Client: A phenylalanine on one strand of my target, an S-protein homolog from Crotonoideae, lies against both CDR1 and CDR2 of my starting nanobody.

The target is MSRPFLDDIFHGLAILTILLAAATKAHGDTIVHVLNGLPKGSQALQNDFKSNDTSIPIIRKIMGAGEEYHWKVEGGVEYTCFSVWTSNFQKWTVFEPRRDQNHADVFWVVKEDGFYRSWDNKTWVKKAEWESE

The nanobody is QVQLVESGGGLVQPGRSLRLSCAASGYTVSKRINAWYRQAPGKQRELVASISPFDLTDYADSVKGRFTISRDNGKNTVYLQMNSLKPEDTAVYYCNVYLTNYWGQGTQVTVSS

Structure prediction before any mutation:
Amino acid sequence: MSRPFLDDIFHGLAILTILLAAATKAHGDTIVHVLNGLPKGSQALQNDFKSNDTSIPIIRKIMGAGEEYHWKVEGGVEYTCFSVWTSNFQKWTVFEPRRDQNHADVFWVVKEDGFYRSWDNKTWVKKAEWESE
Amino acid sequence: QVQLVESGGGLVQPGRSLRLSCAASGYTVSKRINAWYRQAPGKQRELVASISPFDLTDYADSVKGRFTISRDNGKNTVYLQMNSLKPEDTAVYYCNVYLTNYWGQGTQVTVSS
């Protein structure tokens, strides 16, 4: 008697816990990761990160090949990056709430042919290419 | 063709101010990192100031608080406001598109009694 009842209660608590964790994640607790995936020995990649919240300062990162920068993005805040590598440049959207906030992570890799995004560090999509003169 | 033309240099006394201009053509100054370099006689060319499309600025330690880089997007022009000039600021000043081979011809700044 009671063991199936207790199992039902535990299953309900487990489901509620999972739903609460999912809801908490959807509140924009996303970690953005930017990796310099340029070839070893490449000139440094310079990234300026700007949010649409003017109270958040612009951050410059000068990144050698293989270096990674990450930060936590609060919900509702958009981030744009301006990237420079040799004579190549691009302005691209690093984090967009409607696109990204339902994911725990947004991964970016900067490569010679462009900018790749993944939400799981496994499936990659090219989202932008370099501009040059 | 990218062209950068500096102006505004001259001979001034210590403590005075100058404003350098870099008129740019062949690219849009608001889309690149623009920089001022300087080269004193017998020395290597050094970065003085830079400004990014997001208006993030960076300065050499020796000029912080005295020099200000800015741009006017409507005139496609980059500026260097140089206040409290010192004899050590004497150099040829060059406008540059950061990390490229696009340079102006330079403008001389001489700070002397």
């Amino acid at each position: 008697m009671s063991r199936p009842f207790l199992d039902d209660i535990f299953h309900g608590l487990a489901i509620l816990t999972i739903l609460l964790a999912a809801a908490t994640k959807a509140h924009g607790d996303t970690i953005v990761h930017v990796l310099n995936g340029l070839p070893k020995g490449s000139q440094a990649l310079q990234n300026d990160f700007k949010s649409n919240d003017t109270s958040i300062p612009i951050i410059r990162k000068i990144m050698g090949a293989g270096e990674e920068y990450h930060w936590k993005v609060e919900g509702g805040v958009e981030y744009t990056c301006f990237s420079v590598w040799t004579s190549n440049f691009q302005k691209w959207t690093v984090f967009e709430p409607r696109r990204d906030q339902n994911h725990a992570d947004v991964f970016w890799v900067v490569k010679e042919d462009g900018f790749y995004r993944s939400w799981d560090n496994k499936t990659w999509v090219k989202k932008a290419e370099w501009e040059s003169e | 063709q990218v062209q950068l033309v500096e102006s505004g240099g001259g001979l001034v006394q210590p403590g005075r101010s100058l404003r350098l201009s870099c008129a740019a053509s062949g690219y849009t100054v608001s889309k690149r990192i623009n920089a001022w370099y300087r080269q004193a006689p017998g020395k290597q060319r050094e970065l003085v100031a830079s400004i990014s499309p997001f208006d993030l600025t960076d300065y050499a330690d020796s000029v912080k608080g005295r020099f200000t880089i800015s741009r006017d997007n409507g005139k496609n022009t980059v500026y260097l406001q140089m206040n409290s000039l010192k004899p050590e600021d004497t150099a040829v000043y060059y406008c540059n598109v950061y990390l490229t081979n696009y340079w102006g011809q330079g403008t001389q700044v001489t700070v002397s009694s």

Consultant: That is target F82, touched by binder I33 and P53 and, along with several neighbors, by F54. Numbering runs sequentially along each chain, with no antibody scheme. Every structure and effect on binding here is a prediction, plausible at best and never measured.

Client: Each mutant is built on the best design so far, the parent, and compared with it. What about R32N/F54W, in CDR1 and CDR2?

Consultant: It is strongly disfavored by the calculation. In the parent, R32 rests on target F89, while F54 nestles among target D48, K50, I58, T80, C81, F82 and K91. The mutant has no reliable placement, and either the shorter side chain at 32 or the larger ring at 54 could be responsible.

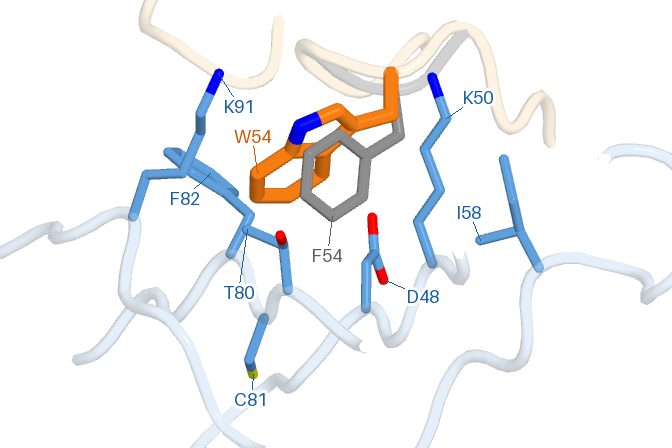
F54W laid onto the parent's pose near target D48, K50, F82 and K91, with the old side chain gray, the new one orange and target residues blue. Only one of the repeated predictions is pictured each time, with dashes for its possible hydrogen bonds; some don't hold up in repeat predictions, and the text doesn't count them.

Client: And R32W alone?

Consultant: Binding is predicted to weaken greatly. The contact of R32 with target F89 gives way to an uncertain pose. Tryptophan could in principle stack on that ring, but apparently cannot replace a long, flexible, charged side chain here.

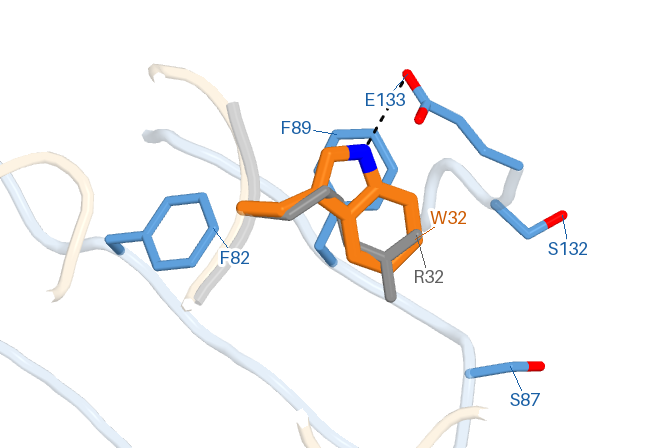
R32W with target F82, S87, F89 and E133.

Client: How does S50D/F54L fare, both in CDR2?

Consultant: It is computed to be unfavorable. Binder S50 only grazes target R60, and although aspartate could pair with arginine, no dependable pose emerges to show it. Leucine also gives up the flat ring of F54, so I cannot assign the loss to either mutation.

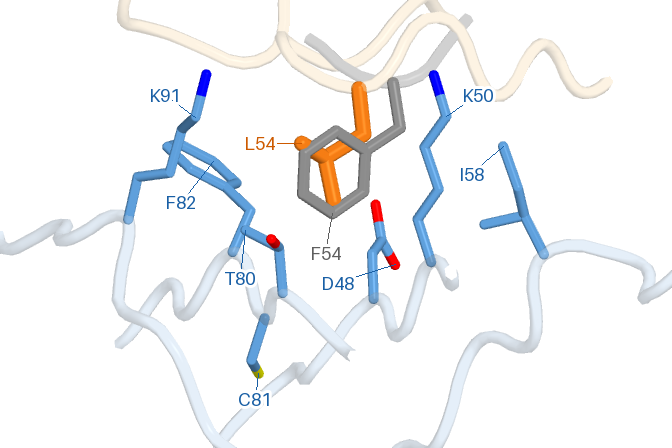
F54L among target D48, K50, I58, F82 and K91.

Client: What if R32K keeps the charge?

Consultant: The modelled interaction gets much weaker, and the nanobody no longer docks convincingly. Positive charge alone seems insufficient. Arginine ends in a flat guanidinium group that can lie against a ring such as target F89 and donate hydrogen bonds in several directions, which may be what lysine lacks.

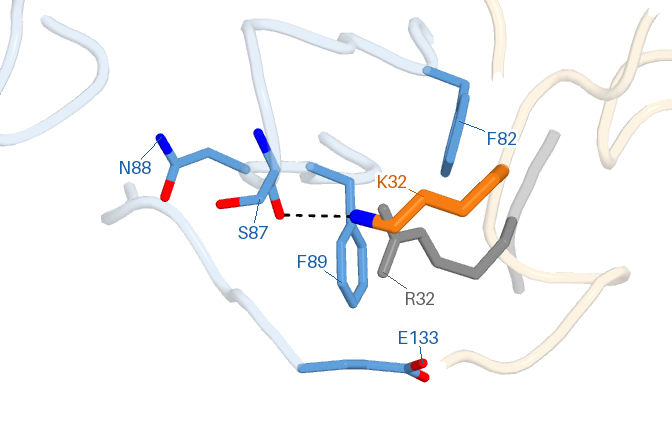
R32K beside target S87, N88, F89 and E133.

Client: What about P53I/L99G, in CDR2 and CDR3?

Consultant: The calculation disfavors it heavily. Binder P53 sits against target F82, and L99 brushes target V84, T86 and S87; the mutant's contacts are too uncertain to read. Removing a proline and adding a glycine could each loosen a loop.

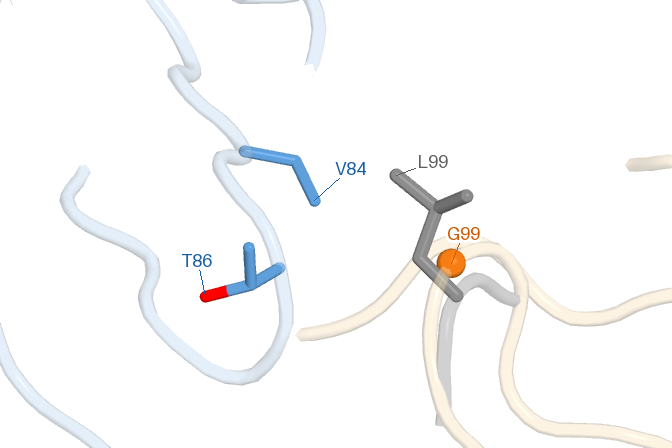
L99G near target V84 and T86.

Client: And R32K/D58S?

Consultant: This pair is predicted to weaken binding sharply. Binder D58, in CDR2, has only a glancing contact with target R60, and the mutant finds no settled pose. R32K alone already costs a great deal, so we learn little about serine at 58.

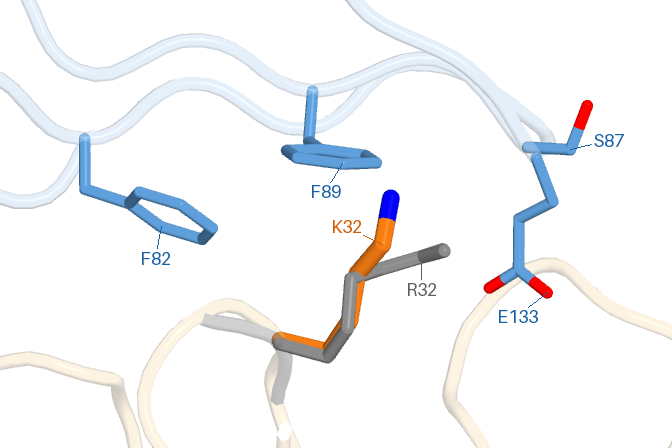
R32K laid onto the parent's pose, with target F82, S87, F89 and E133.

Client: What does S52N/F54Y do in CDR2?

Consultant: It is favored by the calculation and becomes the parent. N52 keeps the hydrogen bond that serine makes to target D48. Y54 occupies the same niche as phenylalanine and adds hydrogen bonds to target T80 and the backbone of C81 and F82. Binder L99 also settles against target T86. The tyrosine hydroxyl, finding polar partners along a strand, is a plausible source of the gain, though the mutations are not separated.

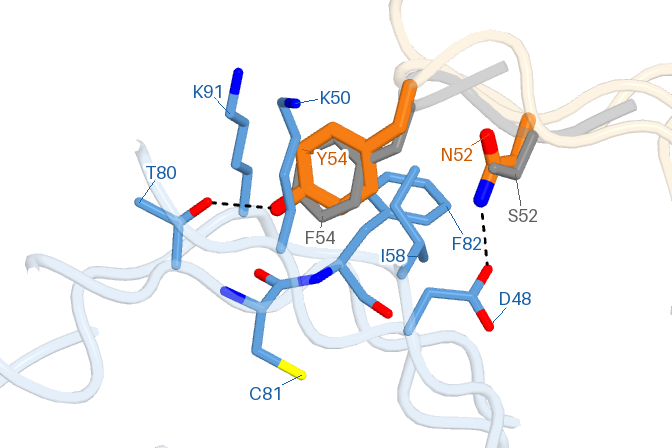
F54Y and S52N with target D48, T80, C81 and F82.

Client: On that parent, how is Y27F/Y54M?

Consultant: It is computed to be very unfavorable, with no trustworthy pose. Binder Y27, in CDR1, only skims target E133, whereas methionine removes both the ring and the hydroxyl of Y54. I suspect position 54, but cannot clear Y27F.

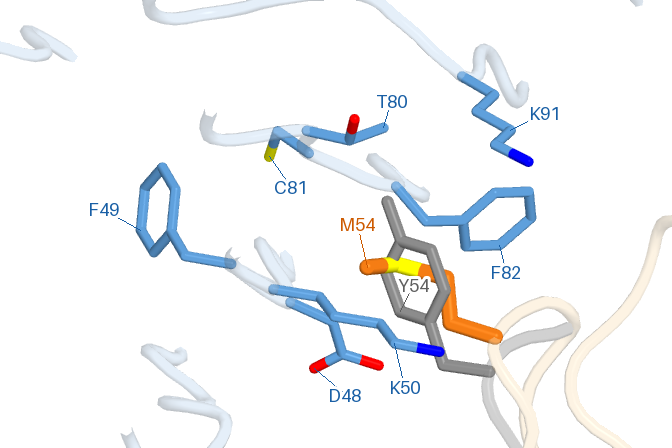
Y54M among target D48, K50, T80, F82 and K91.

Client: And Y98T, in CDR3?

Consultant: Predicted binding weakens dramatically. Y98 makes just a faint contact with target Q46, yet with threonine the whole placement becomes uncertain. The contacts do not explain this; perhaps the ring supports the nanobody's own loops.

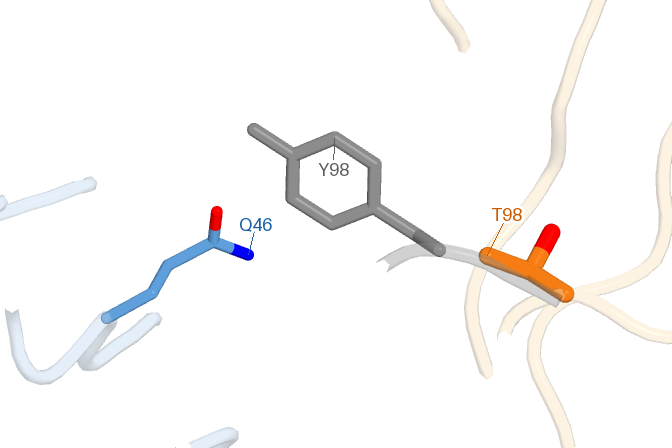
Y98T next to target Q46.

Client: What happens with Y54W?

Consultant: The calculation strongly disfavors it, and the complex loses its defined arrangement. Here position 54 changes alone, so being aromatic is not enough. Tryptophan is probably too broad for the space between target K50, F82 and K91, and it has no hydroxyl to offer T80 and the adjoining backbone.

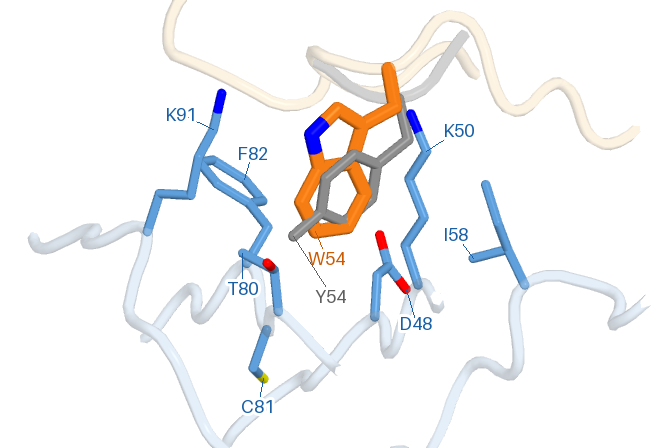
Y54W with target K50, T80, C81, F82 and K91.

Client: How about Y98R/L99F in CDR3?

Consultant: The modelled interaction gets weaker. F99 spreads over target V84, T86 and S87, where leucine leans mainly on T86, and binder D58 gains a salt bridge to target R60. However, R98 finds no lasting partner, and binder T100 leaves target S87. Given Y98T, losing the tyrosine may outweigh the new contacts.

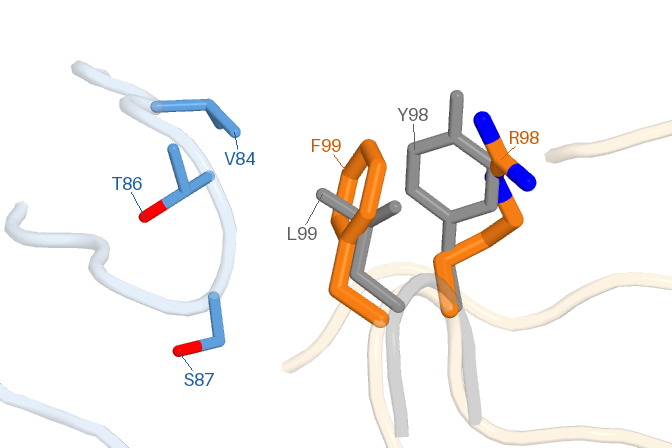
L99F and Y98R, with the parent laid onto the new pose, near target V84, T86 and S87.

Client: And S50E/Y54N?

Consultant: A large weakening of binding is predicted, without a credible pose. Binder S50 has no persistent target contact to lose, though glutamate adds bulk and charge. Asparagine can form hydrogen bonds, but is probably too short to reach the partners of Y54 or fill its space. Either mutation could contribute.

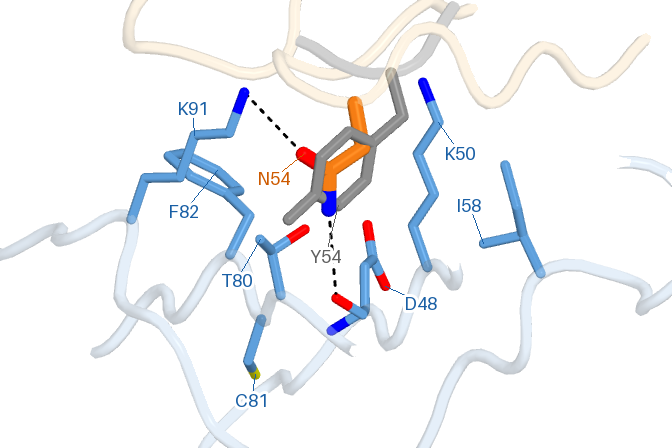
Y54N with target D48, K50, T80, C81 and F82.

Client: What about I33Q in CDR1?

Consultant: It is predicted to strengthen binding greatly, and is carried forward. Isoleucine lies against target F82 and V84. Glutamine gives up V84, keeps F82 and forms a hydrogen bond with target Q46. Binder N52 now also touches target F82 and Y54 sits closer against target T80, while Y102 eases away from target E133. The spot seems to suit a side chain with a nonpolar stem for the ring and a polar tip for the neighboring strand.

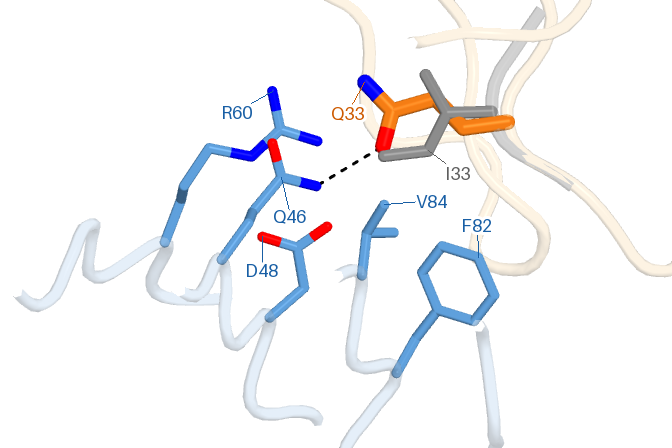
I33Q with target Q46, F82 and V84.

Client: With Q33 in place, how does R32K/Y54L do?

Consultant: It is computed to be highly unfavorable. In this parent, R32 makes hydrogen bonds to the backbone of target S87 and E133; lysine retains only the contact with F89. L54 still meets target D48, K50, F82 and K91, and its backbone bonds to K50, but it loses I58 and the hydrogen bonds to T80, C81 and F82. Both losses probably matter.

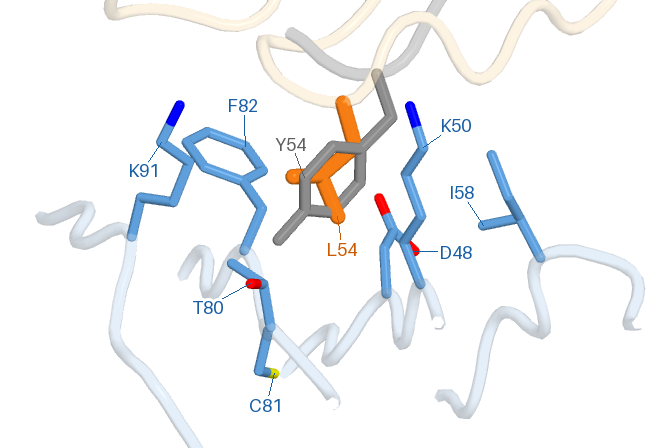
Y54L among target D48, K50, I58, F82 and K91.

Client: And Y102L, at the end of CDR3?

Consultant: Predicted binding is essentially unchanged, so the parent stays. Tyrosine and leucine both just brush target E133. Binder R32 loses its hydrogen bond to the E133 backbone at no evident cost, suggesting that this edge of the site is forgiving.

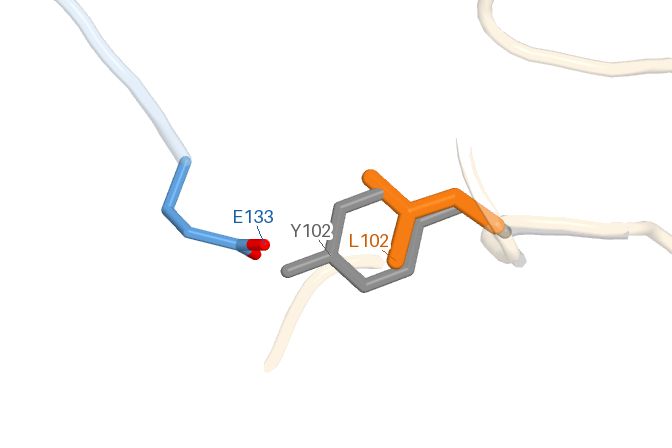
Y102L near target E133.

Client: What does L99R/Y102N give?

Consultant: The modelled interaction gets stronger, making this the new parent. Where leucine rests on target T86, R99 stretches along target Q43 and V84, with hydrogen bonds to Q43 and the backbone of A44 and V84. N102 has no regular contact, replacing a marginal one with E133. The new contacts point toward position 99, but neither mutation is tested alone.

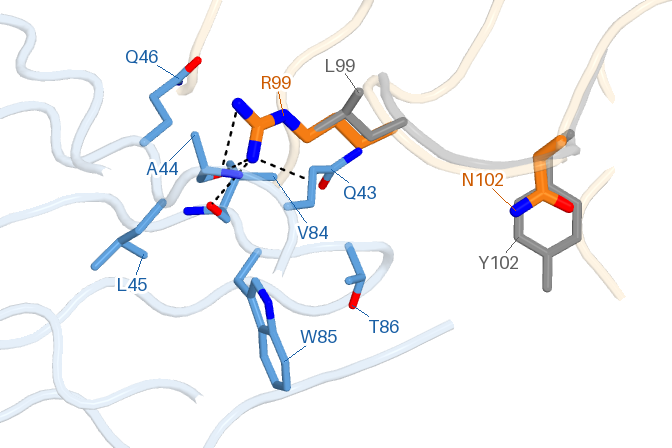
L99R and Y102N with target Q43, A44, V84 and T86.

Client: And R99K on that parent?

Consultant: The calculation shows no real difference, and R99 is retained. Lysine keeps the contact with target V84 but none of arginine's hydrogen bonds. Those bonds therefore seem dispensable. A long, positive side chain beside V84 may be enough, or N102 may account for some of the earlier gain.

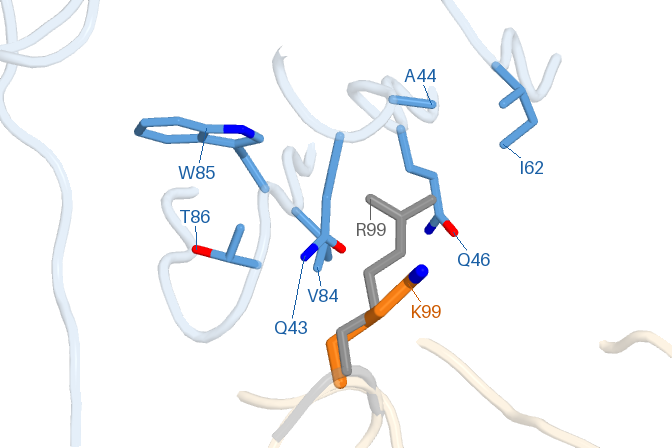
R99K near target Q43, A44 and V84.

Client: What about Y54F/L56D in CDR2?

Consultant: It is strongly disfavored by the calculation, and the nanobody shifts. F54 lacks tyrosine's hydrogen bonds and moves onto target F89, Q90 and E131, keeping F82 and K91. Binder L56 lies against target I58 and R60, whereas D56 forms a salt bridge with K91. Binder T28 and K31 pick up contacts around target E133, but R32 loses F89 and its bond to E133, and N52 loses D48. Phenylalanine holds the original pose in the starting design, so the aspartate may drive the shift, though that is unproven.

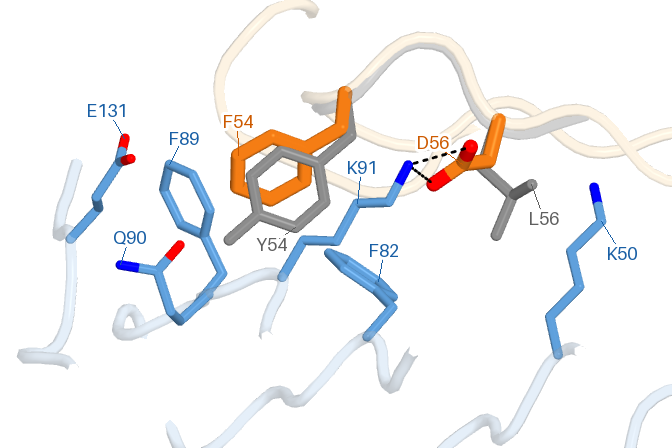
Y54F and L56D, with the parent laid onto the new pose, near target F82, F89, K91 and E131.

Client: Which design comes out best overall?

Consultant: The one carrying I33Q/S52N/F54Y/L99R/Y102N. It has a confidently modelled interface and is predicted to bind far more strongly than the start.

Its sequence is QVQLVESGGGLVQPGRSLRLSCAASGYTVSKRQNAWYRQAPGKQRELVASINPYDLTDYADSVKGRFTISRDNGKNTVYLQMNSLKPEDTAVYYCNVYRTNNWGQGTQVTVSS

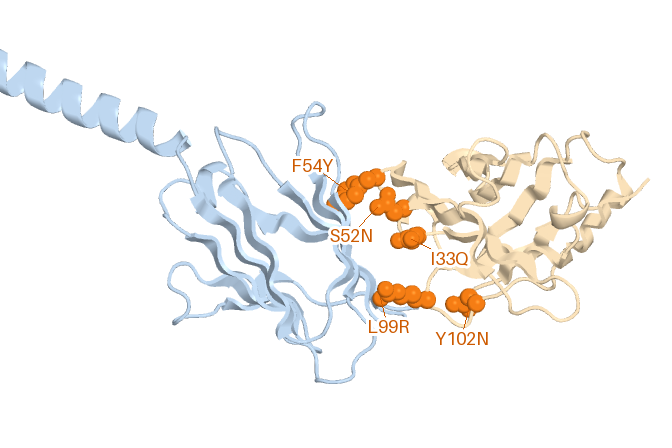
The final complex, with the target pale blue, the binder pale orange and side chains that differ from the start as orange spheres.

Client: So what does this target want from a binder?

Consultant: The predictions favor close packing around target F82, bordered by hydrogen bonds. They favor tyrosine at binder 54, its ring between target K50, F82 and K91 and its hydroxyl toward T80 and the strand's backbone. Glutamine at 33 covers F82 while bonding to Q46, and arginine at 32 lies on F89 and reaches nearby backbone. In support, a small polar residue at 52 bonds to target D48, P53 rests on F82, L56 covers I58 and R60, and T100 touches S87. Position 99 accepts arginine or lysine beside target V84, and 102 appears tolerant.

The predictions argue against lysine or tryptophan at 32, tryptophan at 54, and replacing Y98 despite its slight contact. Nonaromatic residues at 54 and acidic ones at 50 or 56 also look risky, although they appear only in paired mutations.